# Design review: a helical minibinder against superoxide dismutase

The target is superoxide dismutase [Cu-Zn] from Baetidae, a mayfly family.

Target sequence: MALRFVILACLATCLAGQAPHDVNHYVLNHPAVMQAVVHHHVEPVQYVYPVNTPQHMAAMSTASASCTLAPSSAEGLVRGLITLHQHHPGATVLVSGTVEGLIPGMHGFHLHRDGNTSDGCKAAGPHFNPANATHGSPSDEVRHAGDFGNIEADITGQAVVNFASRGISLTPGAEDSVVGRAFVVHAKADDLGKGRDAESLKTGNAGARVACCIVTPQQ

Starting binder sequence: MTPSQLEALRQFARDARRIQEERPPAGAFKAALLRFLDASGGDDAPLRAVADRLPDDDNLRAIRQFHVFLLTKPDLKRRLRAQMNRVREERRQ

Backbone model:
Amino acid sequence: MALRFVILACLATCLAGQAPHDVNHYVLNHPAVMQAVVHHHVEPVQYVYPVNTPQHMAAMSTASASCTLAPSSAEGLVRGLITLHQHHPGATVLVSGTVEGLIPGMHGFHLHRDGNTSDGCKAAGPHFNPANATHGSPSDEVRHAGDFGNIEADITGQAVVNFASRGISLTPGAEDSVVGRAFVVHAKADDLGKGRDAESLKTGNAGARVACCIVTPQQ
Amino acid sequence: MTPSQLEALRQFARDARRIQEERPPAGAFKAALLRFLDASGGDDAPLRAVADRLPDDDNLRAIRQFHVFLLTKPDLKRRLRAQMNRVREERRQ
Repeated sequence: MALRFVILACLATCLAGQAPHDVNHYVLNHPAVMQAVVHHHVEPVQYVYPVNTPQHMAAMSTASASCTLAPSSAEGLVRGLITLHQHHPGATVLVSGTVEGLIPGMHGFHLHRDGNTSDGCKAAGPHFNPANATHGSPSDEVRHAGDFGNIEADITGQAVVNFASRGISLTPGAEDSVVGRAFVVHAKADDLGKGRDAESLKTGNAGARVACCIVTPQQ
Repeated sequence: MTPSQLEALRQFARDARRIQEERPPAGAFKAALLRFLDASGGDDAPLRAVADRLPDDDNLRAIRQFHVFLLTKPDLKRRLRAQMNRVREERRQ
């Protein structure tokens, strides 16, 4: 199934005669080839152009957003760029990007309810939680919609963000929309709701907010 | 990298992660970097000179100075990044 869709997308791109559609770019963004592009300044995984076929014209509502992470304090070094992509309404949201300046190790990474980065990112409020659930891991049935678990920083201080998420959307104004809300990167690891305390079920004990940004639609 | 150099990098990555998780004594990051350079046959004189100058009284400041140095050495940063991606890939399997 997946290989057949990739082949059909490549053929549709070529047959449509769309010069901007680069088959190599589409293939290079595929998980199987991402390693080969790491040396060419490919920061986030992006699907830049929609597939131009009749069954994909409903995806003219293809949505992209970005979030430019800035440090929570003047002394902070954590910065990054997160991009979000949804191929059509109802599709999973692809979240990709890089974060720099992190202490090596695991860092909680969450969507917070309010698009307000003031007060050292505290004005972003609690995790985005439209279903009024408790905190969990991204794979738990019971979790906040904004619970994206951890990102891992390497010895250079870089964490790569690359996941797909259900239960969120890029449709502005929708109840599950992430547009206008905030990503927050935390100082400590998210315990994924598996701690022995009440805070584990609220925040995952991820600690201080070291960087945040407001999710903004992109063209 | 040779297999032993890659293992030295894995150990450095483990040591660095412990700073966040376990809060070892001050100087642990500096010591971990120096062990990595010794084990990898490190003859990168600029990197060793920076490692020798890292603070030994504050692990977080040492990490910050190491990251700032890597900004001045984009080829080195890129190579370390590539090897760290291999280490991550292996852990997922």

Every structure and every binding outcome described here was computed; none was measured in an experiment.

## Helices 4 and 5 over the target's strands

The first step took the starting design as the parent and made one edit in helix 5, M84A. The short version for M84A: likely much worse binding, by prediction. The parent was kept. M84 had lain against the target's D154 and I155, while A84 kept only the D154 contact. The modelled pose also shifted, and the binder's R17 and Q20 lost contacts with G105 and the backbone of M106. A plausible reason is size: alanine is too short to replace methionine's greasy contact with I155.

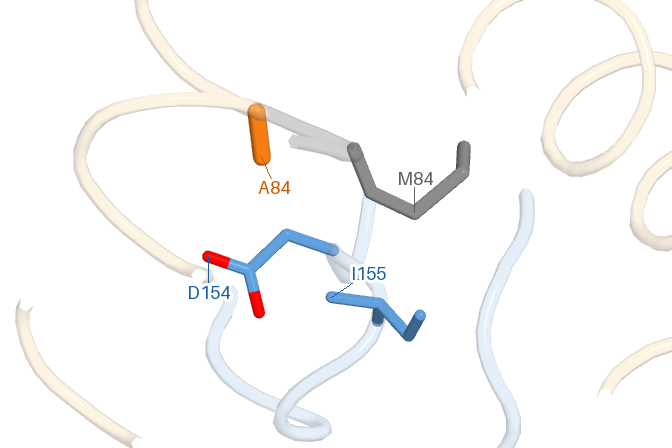
Close-up of M84A with the target's D154 and I155, showing the old side chain in gray, the new one in orange and the target's residues in blue. These views use one predicted model apiece and draw its polar contacts as dashes; the text counts only contacts that most of the models share.

The next step edited helix 4 with R64V. If the binder is edited by R64V, it is predicted to bind the target far less strongly. The parent stayed in place. R64 had rested against the target's L77. The variant's placement was too uncertain for its contacts to be read. Valine is shorter and carries no charge, so the loss of arginine's reach or charge may have mattered.

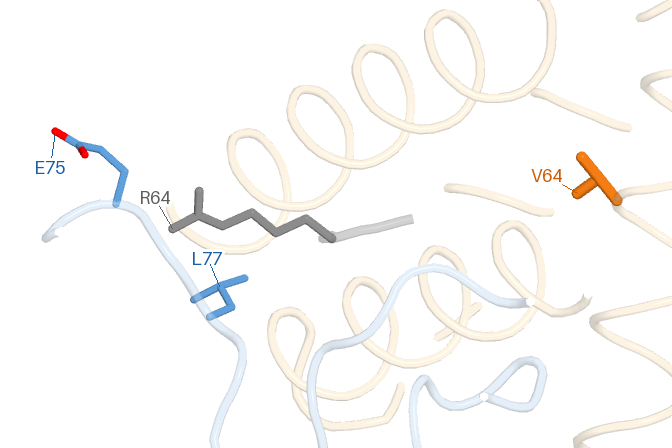
Close-up of R64V, with the variant laid onto the earlier design's pose and the target's E75 and L77 drawn.

Two helix 5 edits then came together, R88Y and R91L. R88Y with R91L in the binder: predicted to be a far poorer binder than the parent, which was therefore retained. R91 had formed a salt bridge with the target's E152, and R88 had made only slight contact with E152, D154, Q158 and V160. No reliable pose emerged for the pair. Removing two positive charges near acidic residues is a likely problem, but this step could not say which edit did the harm.

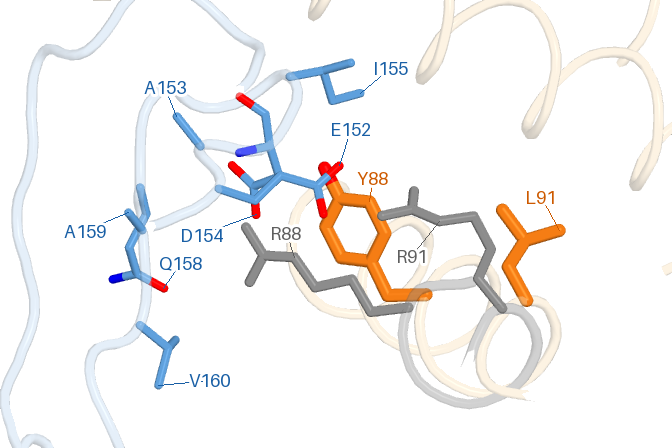
Close-up of R88Y and R91L laid onto the earlier design's pose, with target residues including E152, D154, Q158 and V160.

## Helix 2 and the L77 side of helix 4

K30R came next, in helix 2. The short version for K30R: likely better binding, by prediction. The edit was carried forward, making this design the new parent. Neither K30 nor R30 held a steady contact with the target, and both side chains are positively charged. Elsewhere, Q20 even lost its hydrogen bond to the backbone of the target's M106. The contacts do not explain the gain.

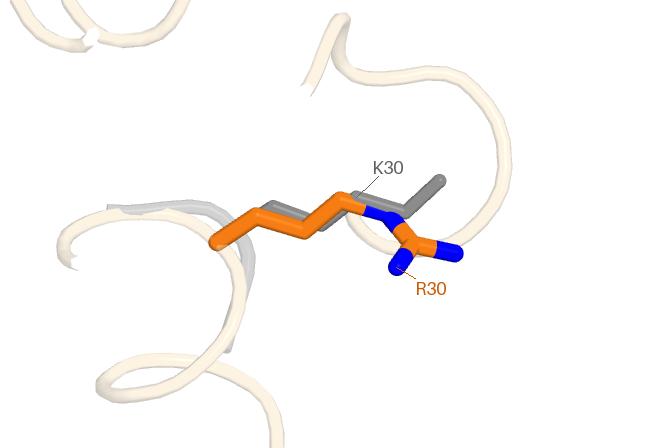
Close-up of K30R, where no target residue is close enough to be drawn.

The following step returned to helix 4 with V68S. If the binder is edited by V68S, it is predicted to bind the target less strongly. The parent did not change. V68 had only grazed the target's L77, and S68 had no lasting contact at all. Serine is smaller and more polar than valine, so it probably suited this greasy neighbor less well, though so light a contact makes for a thin explanation.

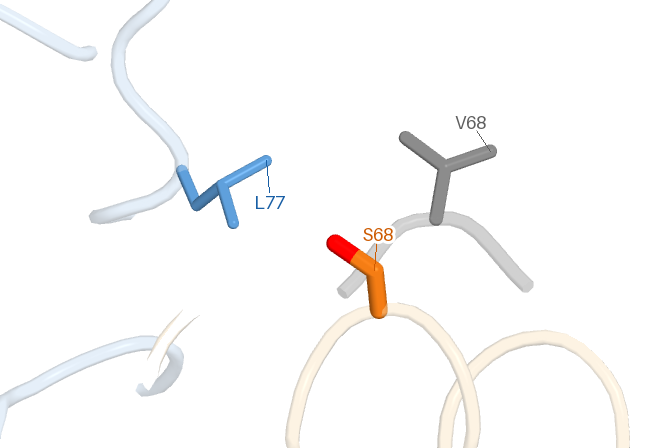
Close-up of V68S with the target's L77.

R64L then placed a longer greasy side chain at position 64. R64L in the binder: predicted to be a far poorer binder than the parent, so it was dropped. The parent's R64 still lay against the target's L77, but the variant had no dependable pose to compare. Leucine is greasy like L77, yet that was not enough. As with R64V, the edit removed arginine's charge, which may be part of the reason.

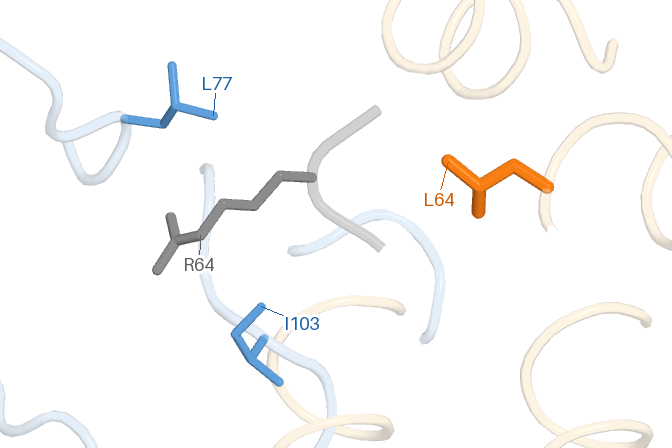
Close-up of R64L, with the variant laid onto the earlier design's pose and the target's L77 and I103 drawn.

## The I103–P104 loop and helix 3

This step combined A49E in helix 3 with H67Y in helix 4. The short version for A49E with H67Y: likely better binding, by prediction. Both edits were carried into a new parent. H67 had hydrogen-bonded to the backbone of the target's I155 and G157 and touched T156. Y67 gave up those hydrogen bonds but lay across L102, I103, P104, T156 and G157.

The whole pose shifted too. Q20 now met A153 and D154, A16 moved from P104 to I155, and R17 lost its salt bridge with E152. Tyrosine's broad aromatic ring probably suited the greasy I103–P104 loop. Position 49 had no steady target contact before or after, but the edits were never separated, so the credit remains shared.

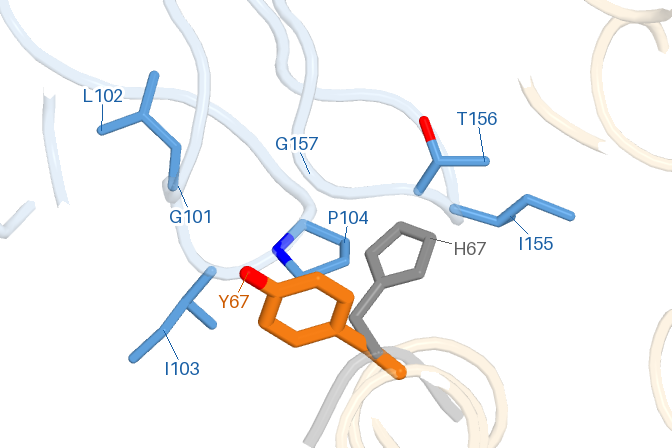
Close-up of H67Y, with the old binder laid onto the new pose and target residues including L102, I103, P104, T156 and G157.

Against this parent, R64V was paired with R81I in helix 5. If the binder is edited by R64V and R81I, it is predicted to bind the target far less strongly. Neither edit was kept. In the new pose, R64 lay against the target's I103 and P104 and hydrogen-bonded to the backbone of P104. R81 held a salt bridge with E100, hydrogen-bonded to T156 and its backbone, and touched Q158. The variant's pose could not be trusted. Neither valine nor isoleucine has a side chain that can form these polar contacts, a likely reason for the fall, though the pair does not divide the blame.

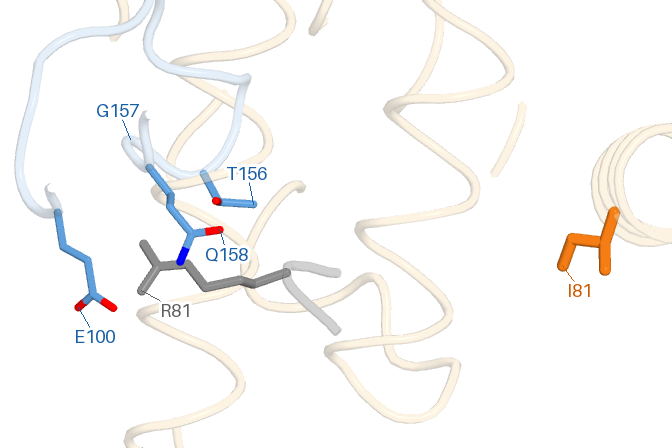
Close-up of R81I from the paired step, laid onto the earlier design's pose with the target's E100, T156, G157 and Q158.

A51G was a single edit in helix 3. A51G in the binder: predicted to be a far poorer binder than the parent, which remained as it was. A51 had no steady contact with the target, and the variant's pose was unreliable, so the interface offers no direct explanation. Glycine is more flexible than alanine and tends to weaken helices, so the damage may have been to the binder's own fold.

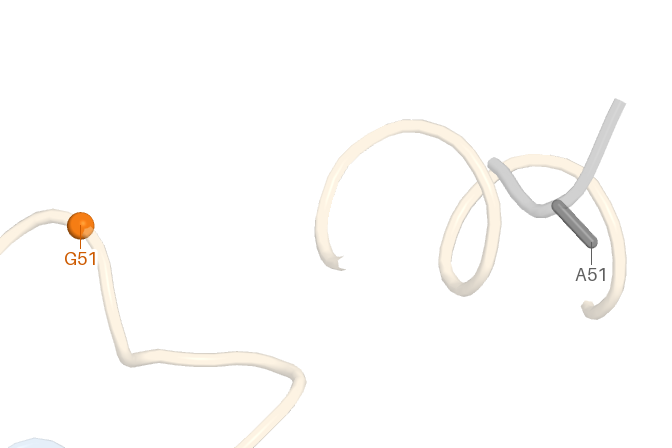
Close-up of A51G laid onto the earlier design's pose, where no target residue is close enough to be drawn.

## Q20 on helix 1 and R88 on helix 5

Q20A shortened a side chain in helix 1. The short version for Q20A: likely worse binding, by prediction. The parent held. Q20 had hydrogen-bonded to the target's E152 and to the backbone of A153, and had also touched D154. A20 only skimmed I103 and P104. The pose shifted, with R17 gaining contacts at P104 and G105 while F29 and I63 lost theirs with I155. Alanine cannot make glutamine's side-chain hydrogen bonds, which probably contributed to the decline.

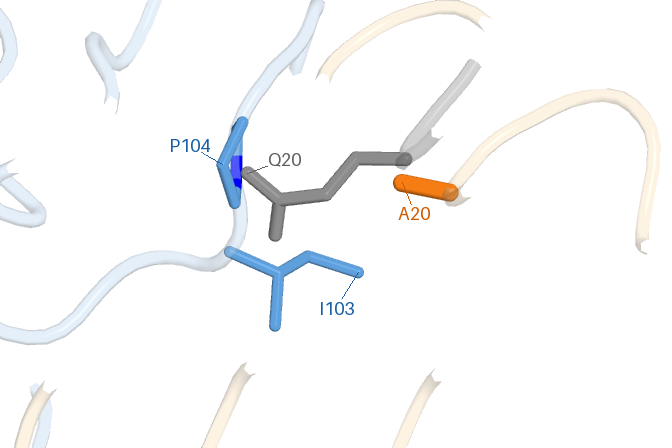
Close-up of Q20A, with the old binder laid onto the new pose and the target's I103 and P104 drawn.

R88I then changed helix 5 near its end. If the binder is edited by R88I, it is predicted to bind the target far less strongly. The edit was not adopted. In this parent, R88 formed a salt bridge with the target's D154 and lay against V160. No trustworthy pose was found for I88. A greasy, uncharged side chain was probably a poor match for the acidic D154, even with V160 nearby.

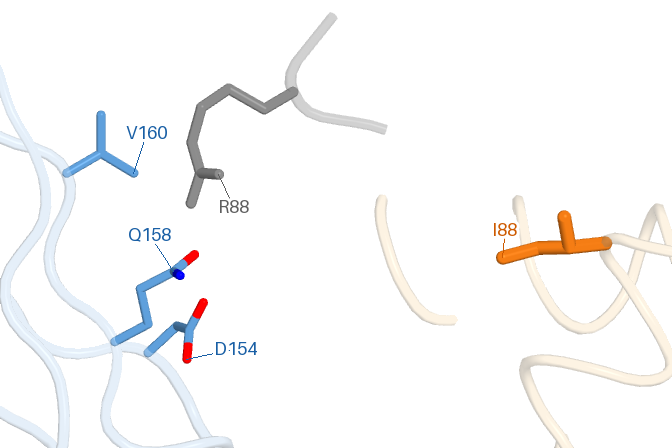
Close-up of R88I laid onto the earlier design's pose, with the target's D154, Q158 and V160.

R88V tried a smaller greasy side chain at the same position. R88V in the binder: predicted to be a far poorer binder than the parent, so the arginine stayed. V88 kept no steady contact with the target, losing both the salt bridge with D154 and the contact with V160. The likely reason matches that for R88I: a greasy side chain had replaced a charged one in a polar setting.

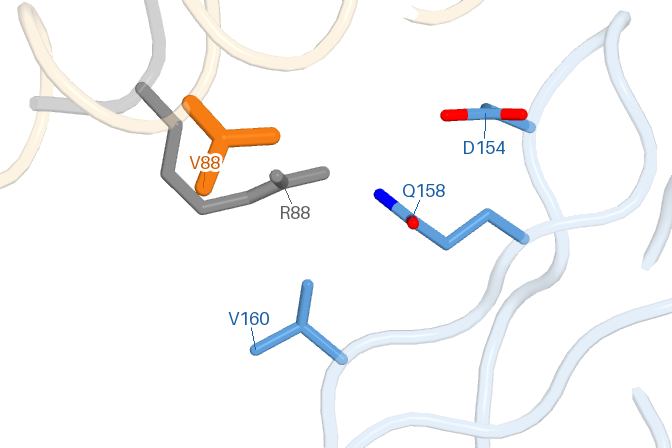
Close-up of R88V with the target's D154, Q158 and V160.

R88E reversed the charge. The short version for R88E: likely no real change in binding, by prediction. With no clear gain, the parent was retained. E88 had no steady target contact, but R81 moved its salt bridge from E100 to D154, and F29 lost its contact with I155. R81's new partnership may have compensated for the lost one. The salt bridge from R88 therefore did not appear essential in itself.

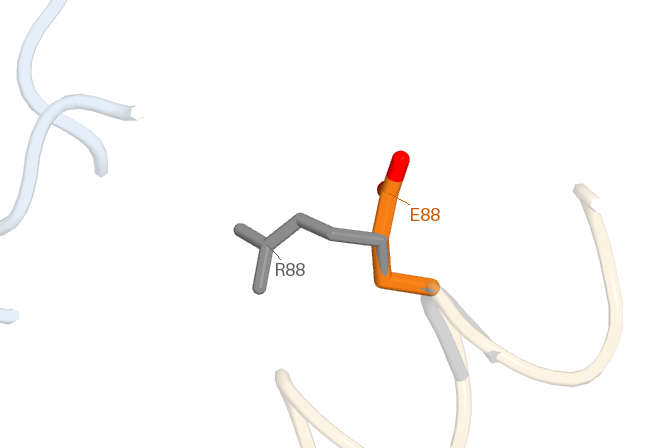
Close-up of R88E, with the old binder laid onto the new pose and no target residue close enough to be drawn.

Q20Y brought a large aromatic side chain to helix 1. If the binder is edited by Q20Y, it is predicted to bind the target less strongly. The parent was unchanged. Y20 lay against the target's I103, but Q20's contacts with E152, A153 and D154 were gone. The pose shifted, with L9 gaining I155 as F29 lost it. Added aromatic bulk evidently did not make up for the lost polar contacts, which is the reading that also fits Q20A.

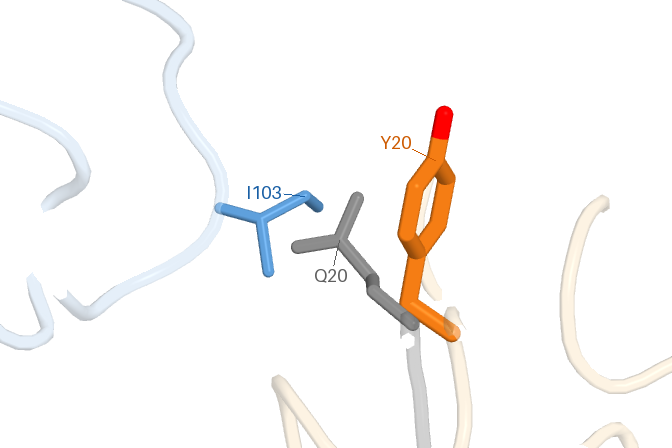
Close-up of Q20Y, with the old binder laid onto the new pose and the target's I103 drawn.

## R81, its neighbor F29, and the loop near M106

F29E in helix 2 was joined with R81K in helix 5. F29E with R81K in the binder: predicted to be a far poorer binder than the parent, and both were set aside. F29 had lain against the target's I155, while R81 held E100, T156 and Q158. The variant's pose was too unsure to interpret. An acidic side chain is a poor substitute for a greasy one beside I155, but the pairing left F29E's own effect unknown.

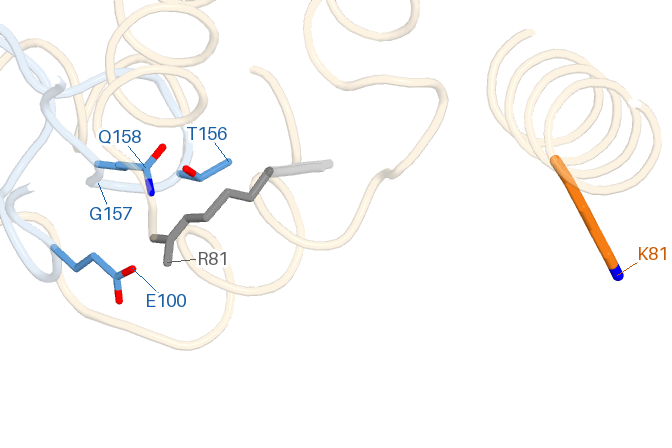
Close-up of R81K from the paired step, laid onto the earlier design's pose with the target's E100, T156, G157 and Q158.

The next step made R81K alone. The short version for R81K: likely much worse binding, by prediction. The parent kept its arginine. The same contacts with E100, T156 and Q158 were at stake, and again no dependable pose was found. Lysine keeps the positive charge, so charge alone seems insufficient here. Arginine can form more hydrogen bonds at once, which probably matters.

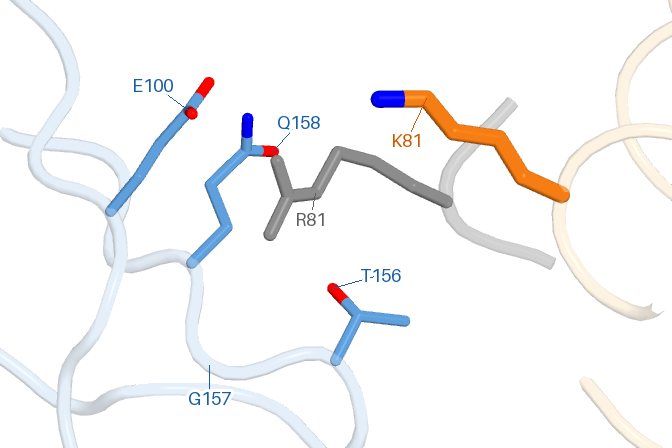
Close-up of R81K as a single edit, laid onto the earlier design's pose with the target's E100, T156, G157 and Q158.

R23F altered the loop after helix 1. If the binder is edited by R23F, it is predicted to bind the target far less strongly. The parent stood. R23 had only brushed the target's M106, and F23 had no reliable pose. So slight a contact does not explain so large a loss.

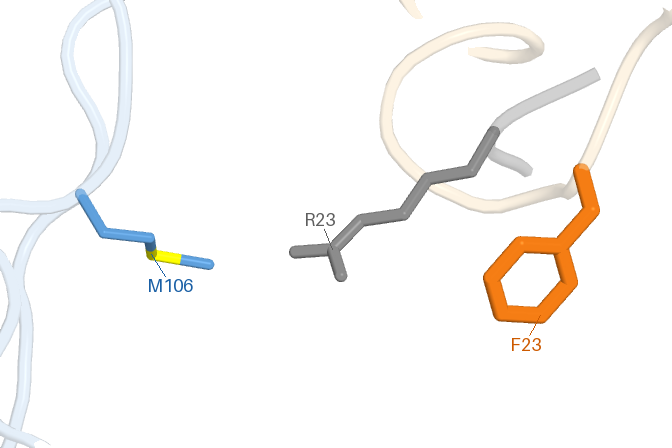
Close-up of R23F laid onto the earlier design's pose, with the target's M106.

## What this target wants from a binder

The best design overall was the parent carrying K30R, A49E and H67Y, predicted to bind far better than the starting design.

Final binder sequence: MTPSQLEALRQFARDARRIQEERPPAGAFRAALLRFLDASGGDDAPLREVADRLPDDDNLRAIRQFYVFLLTKPDLKRRLRAQMNRVREERRQ

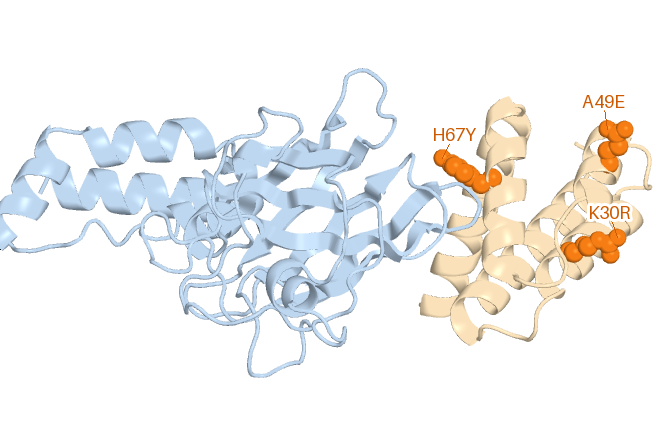
The whole final complex, with the target in pale blue, the binder in pale orange and the side chains that differ from the start as orange spheres.

The predictions favor a binder that combines greasy contact with well-placed polar side chains. At the center, the target's I155 meets F12, A16, F29, I63 and L80. These positions appear to suit greasy side chains, although only F29 was edited, and never alone. M84 deserves its length, since alanine there was predicted to be far worse. Along the I103–P104 loop, a broad aromatic at position 67 looks promising, with the caution that H67Y arrived together with A49E.

Polar positions need more care. The predictions favor arginine at 81, facing E100, T156 and Q158, where even lysine fared far worse. They also favor arginine at 64, where valine and leucine each failed alone, and glutamine at 20, where both alanine and tyrosine were worse. Position 88 seems to want a charged side chain: glutamate was about level with arginine, while isoleucine and valine were far worse.

Greasy replacements for these polar residues are best avoided, as is glycine at 51 in helix 3. Positions with little or no target contact still deserve caution: K30R helped and R23F hurt, both for reasons the contacts do not reveal.